# Side-chain chemistry of a minibinder against ribosomal protein bS6

The target was small ribosomal subunit protein bS6 from Petrotogaceae, or possibly one domain of it.

Target sequence: MGKRYYETMFVIRTDIPEEERNALAEKVRGWIEGQLEGEVEEFTRWGVRKLAYRTQKGKFTEGDYTYIIYKADPEKVNQLDDLFKVNQEIFRFQTIRREDLEKKVRKTQKESKIKVEEPETSEEI

Starting minibinder, 94 residues: QNFDPEQEAENLEALEFLAMRMQRLIKKEGLSAREAFYVAFSRAYDSGEEGLRKLVERNGYEFEEMDDPDLLDAFFDEQAPWLLAMVEALSQPQ

Here is the predicted structure of the unmutated complex.
């Protein structure tokens, strides 16, 4: 039962004040650390950007972008989508698995094994 | 082949997520647009991301075959006008 690496990107409405947007982004981090029991490794507030395209219903022209890289149990990651769906201030979100980061960790563990003669049983796949 | 506003919004959202990841890769890692697209696409593809699947299939490709670099090049060339405009817009802070 191992945690996997994920990246979640989300966009907050800019018609609410910056302090409320900051608090909401921190709340999302709290959901990952709390409800998902995840381990956040990167939390990046990109800030406000002009949307790259118009939607057909086109009310928003900008969004406040954030991404978070974290480890979490795959069985719990879908709970984050449910939390986003009940938060109207977050109008776009996407979570992907970061298998490339999992491969880097395995490579680093192998290199440490060579230098320290680490037992094979500590090598995870 | 009729216009469907919900499908168009879903497709543009999927493209925006690719463009966001591309912009980060271009800016922070110095990748070309095509290299950044390959990395961003591969990450979402390996995750089986549903928005990407729909985008790919609605453009006439088989999602499971998109690890073929020739198909991926063709798909990038078709989407590049949208993707590059999005990357440029996302590169300008407000």

The site lay mostly on the target's β-strands and adjoining loops, mixing hydrophobic and aromatic residues (Met9, Trp46, Tyr53, Tyr65, Ile96) with charged ones (Glu7, Arg49, Arg92). All structures and binding effects below were computed, and none was measured. Each variant was compared with the baseline, the best design up to that point.

## 1. p.Phe17Ser

Phe17, on binder helix 1, rested against target Met9, Arg92, Phe93 and Gln94. With serine, computed binding went down sharply. The binder could no longer be placed reliably, probably because a small polar group could not replace the ring's broad packing surface.

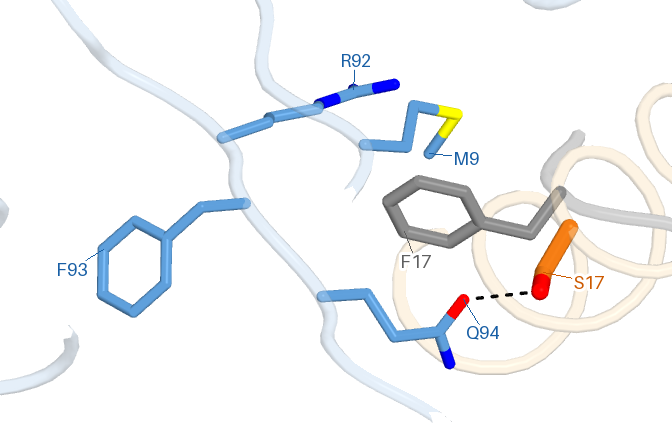
p.Phe17Ser beside target Met9, Arg92, Phe93 and Gln94, with the old side chain gray, the new one orange and target residues blue. Dashes in these pictures mark polar contacts in a single prediction; only those that persist from model to model count as bonds in the text.

## 2. p.Gln23Phe/p.Trp82Ile

Gln23 on helix 1 lay against target Trp46, while Trp82 on helix 4 had no consistent partner. The modelled interaction got much stronger, and this variant became the baseline. Phe23 kept the Trp46 contact, Ile82 reached target Tyr53, and binder Ala9 met target Gln56. Better nonpolar packing against the two aromatic rings was a likely cause, though neither mutation was tested alone.

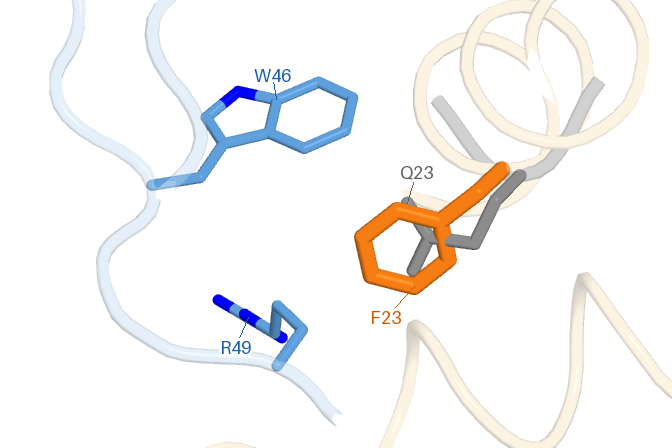
p.Gln23Phe with target Trp46 and Arg49.

## 3. p.Ala44Met

Ala44 on helix 2 only grazed target Ile96. Methionine was predicted to be helpful and was carried forward. It brushed target Gln94 and Ile96, while binder Ala89 gained contact with target Lys50. The longer, flexible chain may have filled spare room, although such light contacts explained little.

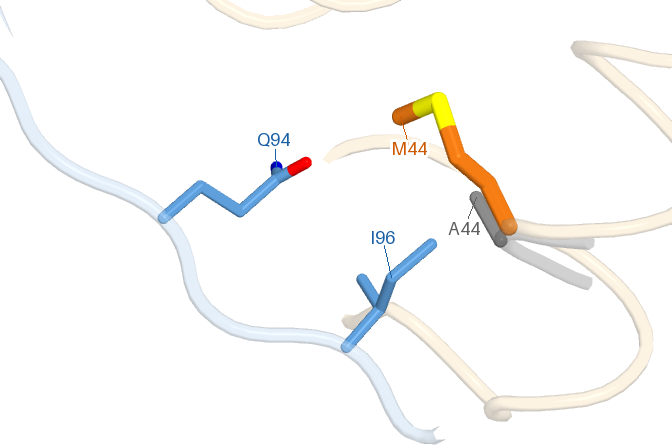
p.Ala44Met with target Gln94 and Ile96.

## 4. p.Arg43Thr/p.Ser47Leu

On helix 2, Arg43 formed a salt bridge with target Asp100 and lay against the like-charged Arg98. Binder Ser47 touched target Ile96 and hydrogen-bonded to the Arg97 backbone. The pair was predicted to be very harmful, and no dependable complex emerged. Losing both polar links may have unseated the helix, but the two effects could not be separated.

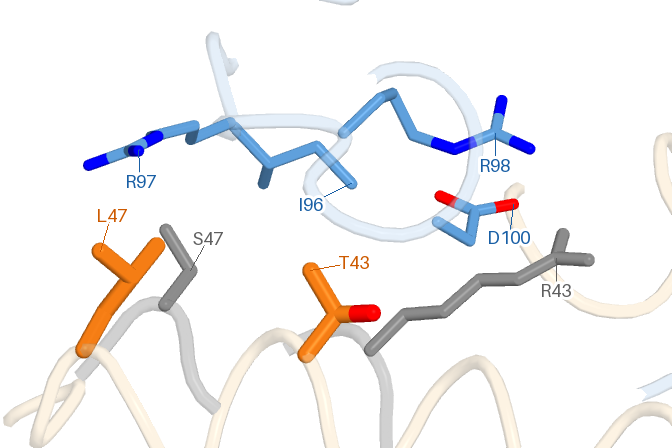
p.Arg43Thr/p.Ser47Leu with target Ile96, Arg97, Arg98 and Asp100.

## 5. p.Arg24Lys/p.Ala89Ile

Arg24 on helix 1 paired with target Glu42 and leaned on Trp46 and Tyr67; Ala89 on helix 4 met target Lys50 and Ala52. Computed binding went down. Both new residues kept their packing partners, but Lys24 lost the salt bridge and sat near target Arg98, another positive charge. Poorer electrostatics or isoleucine's bulk could have been responsible.

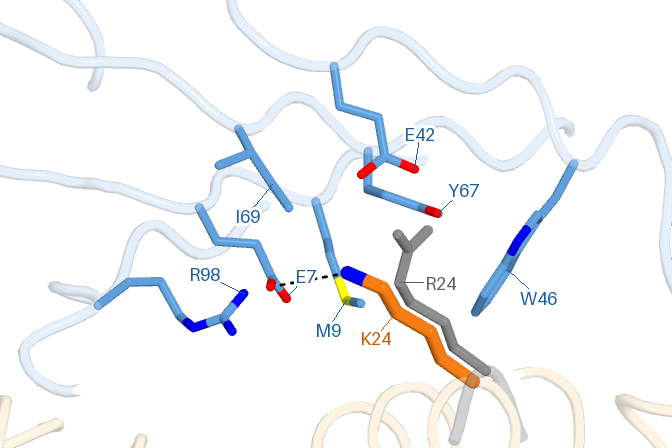
p.Arg24Lys with target residues including Glu42, Trp46, Tyr67 and Arg98.

## 6. p.Lys28Asn

Lys28 on helix 1 scarcely reached target Glu42. The mutation was predicted to be harmless, and the baseline stood. Asn28 made no lasting contact, suggesting that this peripheral charge had contributed little.

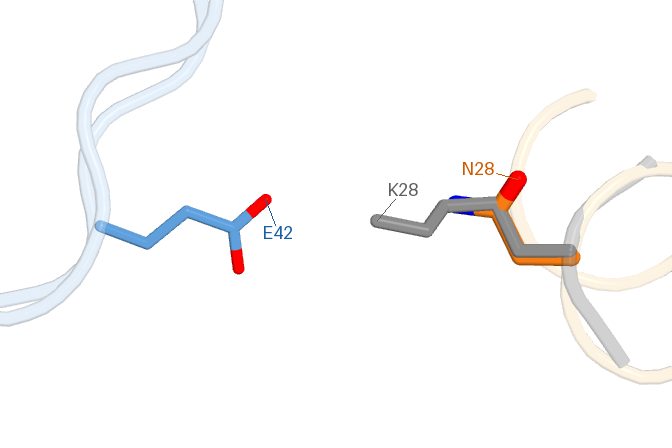
p.Lys28Asn with target Glu42.

## 7. p.Glu16Gly

Glu16 on helix 1 formed a salt bridge with target Arg92. The modelled interaction got much weaker. Gly16 merely skimmed target Leu51, and binder Ile82 lost contact with target Tyr53. Besides removing a charge pair, glycine may have loosened the helix through its backbone flexibility.

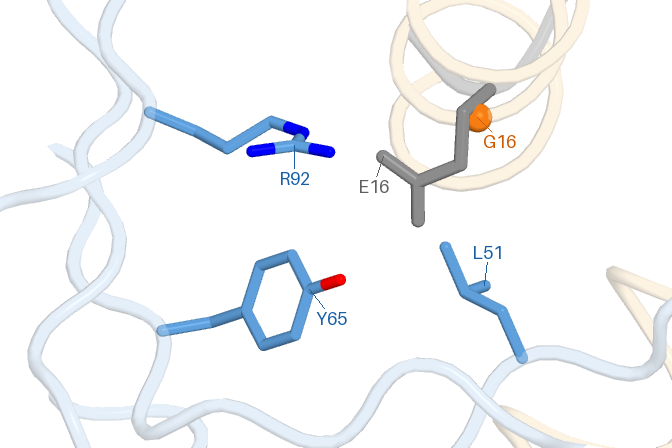
p.Glu16Gly with target Leu51, Tyr65 and Arg92.

## 8. p.Pro81Gly

Pro81 on helix 4 had no persistent contact with the target. Computed binding stayed about level, and the mutation was not kept. Glycine found no partner either, so distance from the interface probably explained the tolerance.

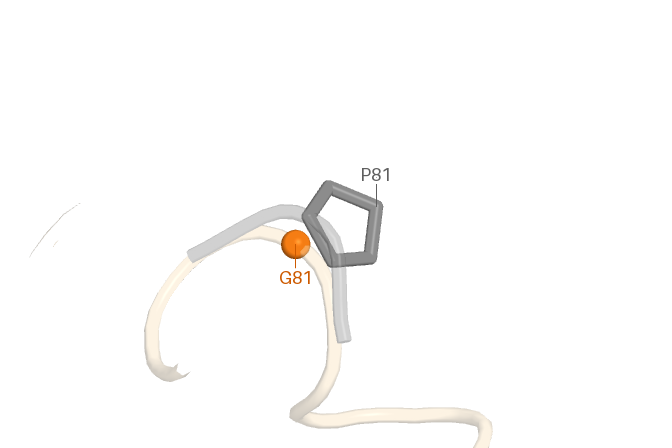
p.Pro81Gly, with no target residue near enough to draw.

## 9. p.Ala9Thr/p.Arg21Gln

On helix 1, Ala9 touched target Gln56. Binder Arg21 made a salt bridge with target Glu7, hydrogen-bonded to Gln94 and lay across Met9 and Ile96. This variant was expected to be a far weaker binder. Gln21 retained only a hydrogen bond to Glu7, and Thr9 hardly reached Gln56. Losing arginine's combination of charge and long aliphatic stem probably mattered, though threonine may have added to the cost.

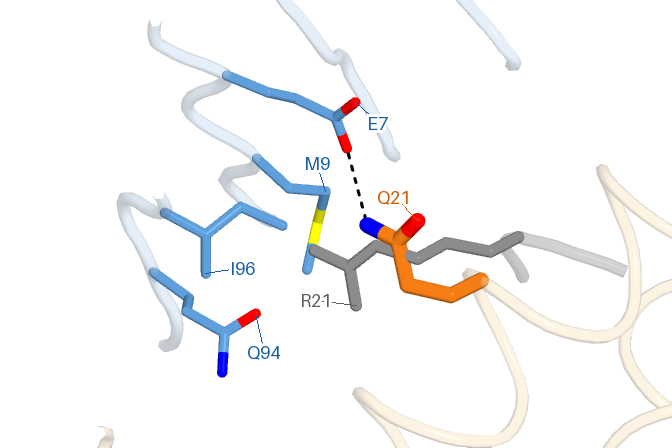
p.Arg21Gln with target Glu7, Met9, Gln94 and Ile96.

## 10. p.Ser91Glu

Ser91 on helix 4 made glancing contact with target Arg49. The modelled interaction was essentially unchanged, so serine stayed. Glu91 remained equally marginal and formed no salt bridge: placing opposite charges near each other did not ensure that they paired.

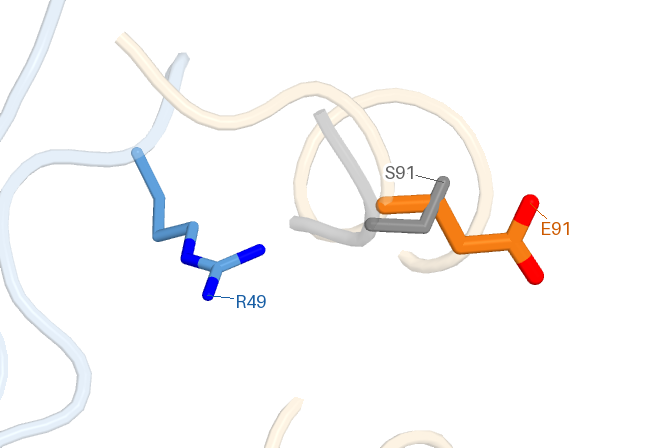
p.Ser91Glu with target Arg49.

## 11. p.Phe23Tyr/p.Ser91Tyr

In the baseline, binder Phe23 rested on target Trp46 and Arg49, and binder Ser91 brushed that same arginine. Together the mutations were predicted to be harmless, but were not adopted. Tyr23 kept only the Trp46 contact, and Tyr91 had no steady partner. A ring of similar size apparently preserved the useful packing.

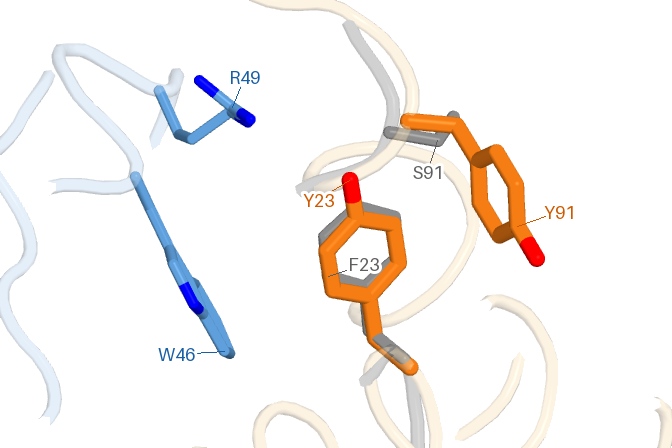
p.Phe23Tyr/p.Ser91Tyr with target Trp46 and Arg49.

## 12. p.Arg21Asn

Here binder Arg21, which engaged target Glu7, Met9, Gln94 and Ile96, was changed alone. Computed binding fell. Asn21 only grazed those residues, and binder Arg24 switched its salt bridge from target Glu42 to Glu7, as it had in variant 9. Both variants suggested that a shorter, neutral amide could not replace arginine, even with a neighbour taking over the charge pair.

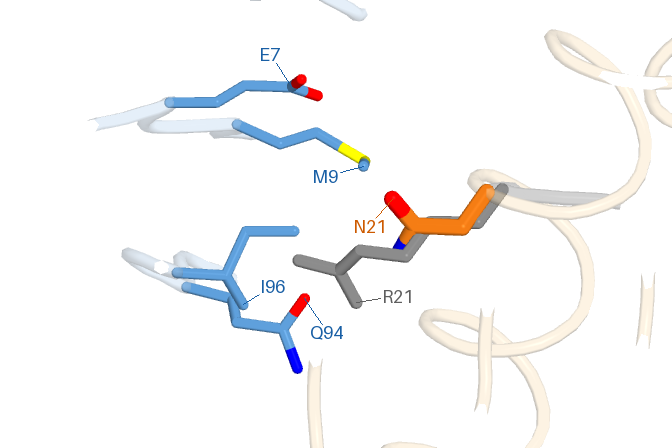
p.Arg21Asn with target Glu7, Met9, Gln94 and Ile96.

## 13. p.Asp46Tyr/p.Gln94Tyr

Asp46 on helix 2 lightly touched target Glu99. The binder's terminal Gln94 lay along target Val48, Arg49 and Lys50, sharing a backbone hydrogen bond with Val48. The modelled interaction got weaker. Tyr46 stayed marginal, while Tyr94 kept only the Val48 packing. A looser terminus may have contributed, but an effect at position 46 could not be excluded.

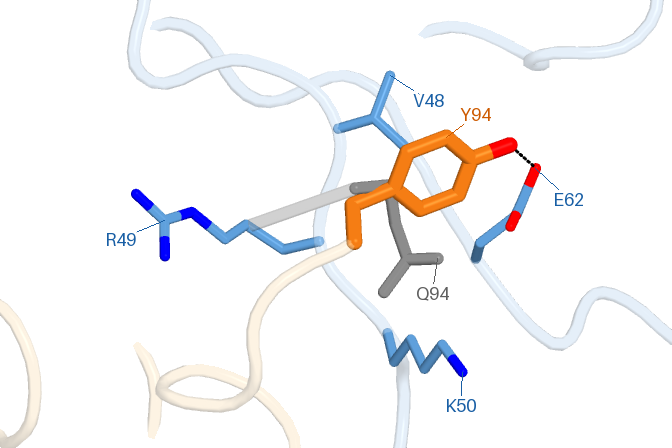
Binder p.Gln94Tyr with target Val48, Arg49, Lys50 and Glu62.

## 14. p.Ala89Glu

Binder Ala89 sat against Lys50 and Ala52 in a target loop. Glutamate was predicted to be very harmful. It lost Ala52 and barely met Lys50, despite their opposite charges. This close approach probably suited a small nonpolar group better than a carboxylate that needed water around it.

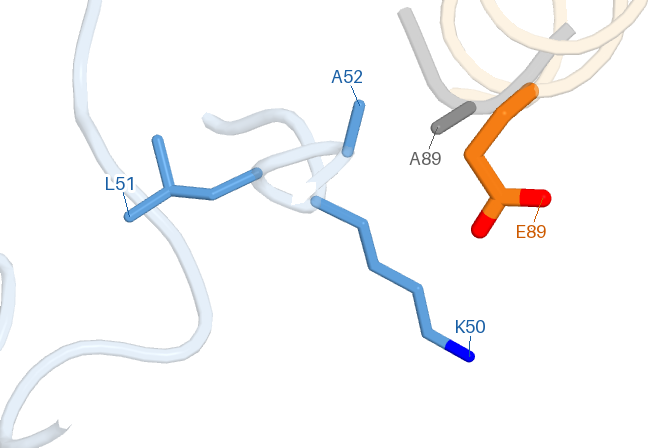
p.Ala89Glu with target Lys50, Leu51 and Ala52.

## 15. p.Ser47Trp/p.Gln94Asp

Binder Ser47 contacted target Ile96 and the Arg97 backbone, while binder Gln94 held target Val48, Arg49 and Lys50. Computed binding hardly moved, leaving the baseline in place. Trp47 covered Ile96 and Arg97 and hydrogen-bonded to the target's Thr95 backbone; Asp94 kept only the Val48 packing. A gain may have offset a loss, or both may have been minor. Either way, bulk at position 47 alone seemed unlikely to explain variant 4.

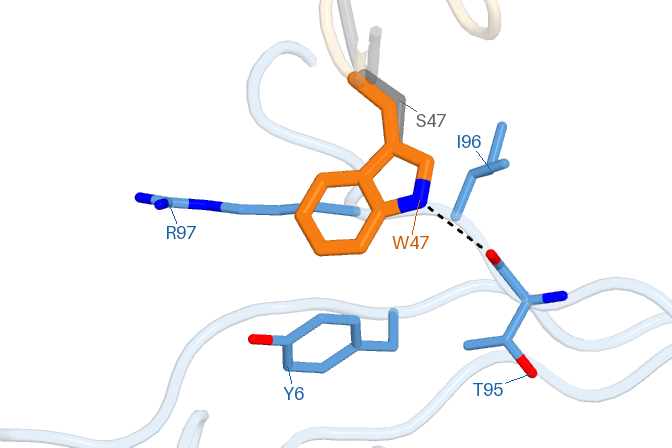
p.Ser47Trp with target Tyr6, Thr95, Ile96 and Arg97.

## 16. p.Glu49Ala

Glu49, in a binder loop, hydrogen-bonded to target Gln94 and pressed against it and Ile96. The alanine variant was expected to be a stronger binder and became the baseline. Ala49 only skimmed those residues, but the backbone of binder Glu50 now bonded to target Gln94. Trimming the side chain may have let the loop settle while removing a charge from beside hydrophobic Ile96.

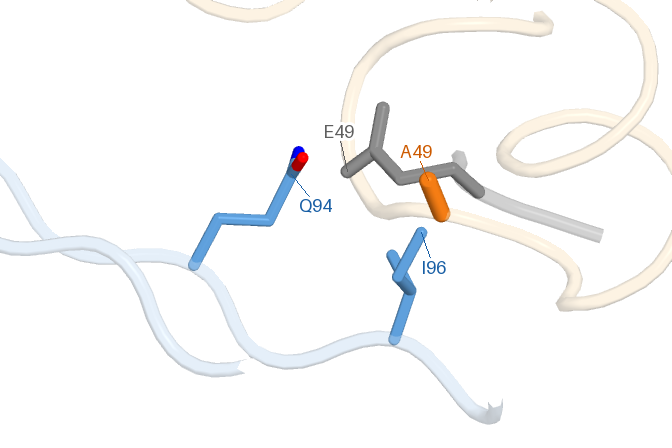
p.Glu49Ala with target Gln94 and Ile96.

## 17. p.Met44Arg

Met44 on helix 2 lightly contacted target Gln94 and Ile96. With arginine, computed binding dropped steeply, and the binder's placement became uncertain. The sparse contacts offered no clear explanation. Since alanine and methionine both fared better, the position may have been too enclosed for a charge.

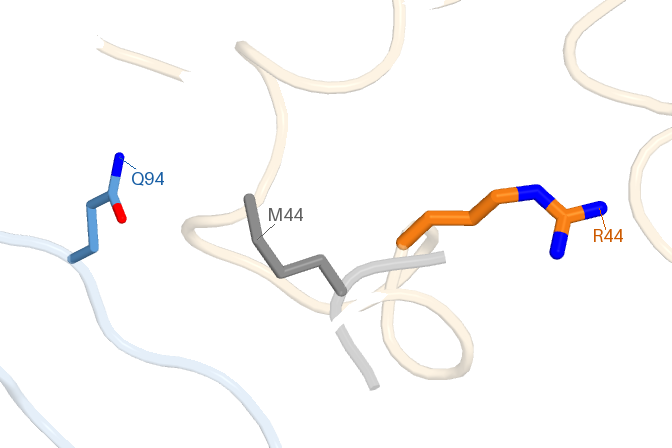
p.Met44Arg with target Gln94.

## 18. p.Phe23Trp

Binder Phe23 now lay against target Trp46 and Ile125. Tryptophan was predicted to be harmful. It kept Trp46 but exchanged Ile125 for target Arg49. Given the tolerance of tyrosine in variant 11, the larger double ring probably fitted less well than a single one.

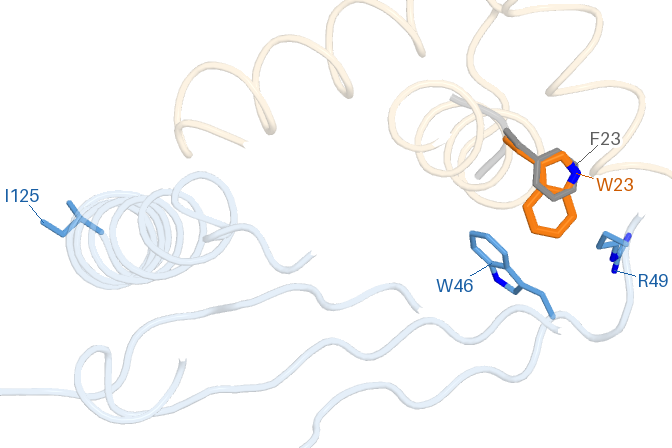
p.Phe23Trp with target Trp46, Arg49 and Ile125.

## What the target wants from a binder

The best design was variant 16, carrying p.Gln23Phe/p.Ala44Met/p.Glu49Ala/p.Trp82Ile. Its interface was modelled confidently, and it was expected to be a much stronger binder than the start.

Final sequence: QNFDPEQEAENLEALEFLAMRMFRLIKKEGLSAREAFYVAFSRMYDSGAEGLRKLVERNGYEFEEMDDPDLLDAFFDEQAPILLAMVEALSQPQ

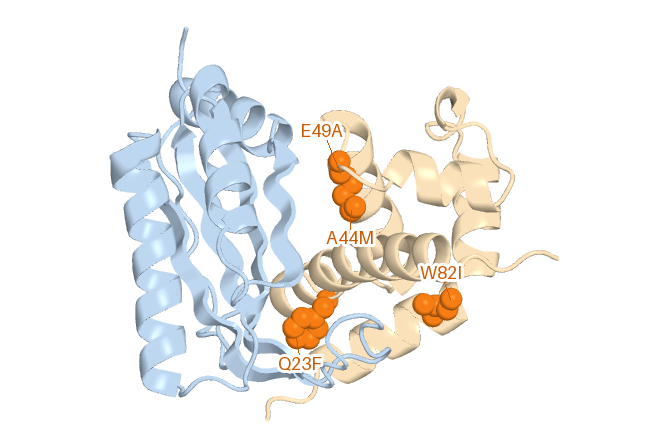
The final complex, with the target pale blue, the binder pale orange and side chains differing from the start as orange spheres.

The predictions favored an interface built around binder helix 1. It needed an acid at 16 near target Arg92, a phenyl ring at 17 against target Arg92 to Gln94, and arginine at 21 to reach target Glu7 while covering Met9 and Ile96. A single aromatic ring at 23 suited target Trp46.

Paired mutations gave less certain support to binder Arg24 facing target Glu42, Arg43 facing target Asp100, a hydrogen-bond donor at 47 and Ile82 against target Tyr53. Single mutations favored nonpolar side chains at other binder positions: methionine at 44 and alanine at 49 and 89.

Binder positions 28, 81 and 91 tolerated the changes tried. The predictions argued against glycine at 16, serine at 17, neutral amides at 21, tryptophan at 23, arginine at 44, and glutamate at 49 or 89.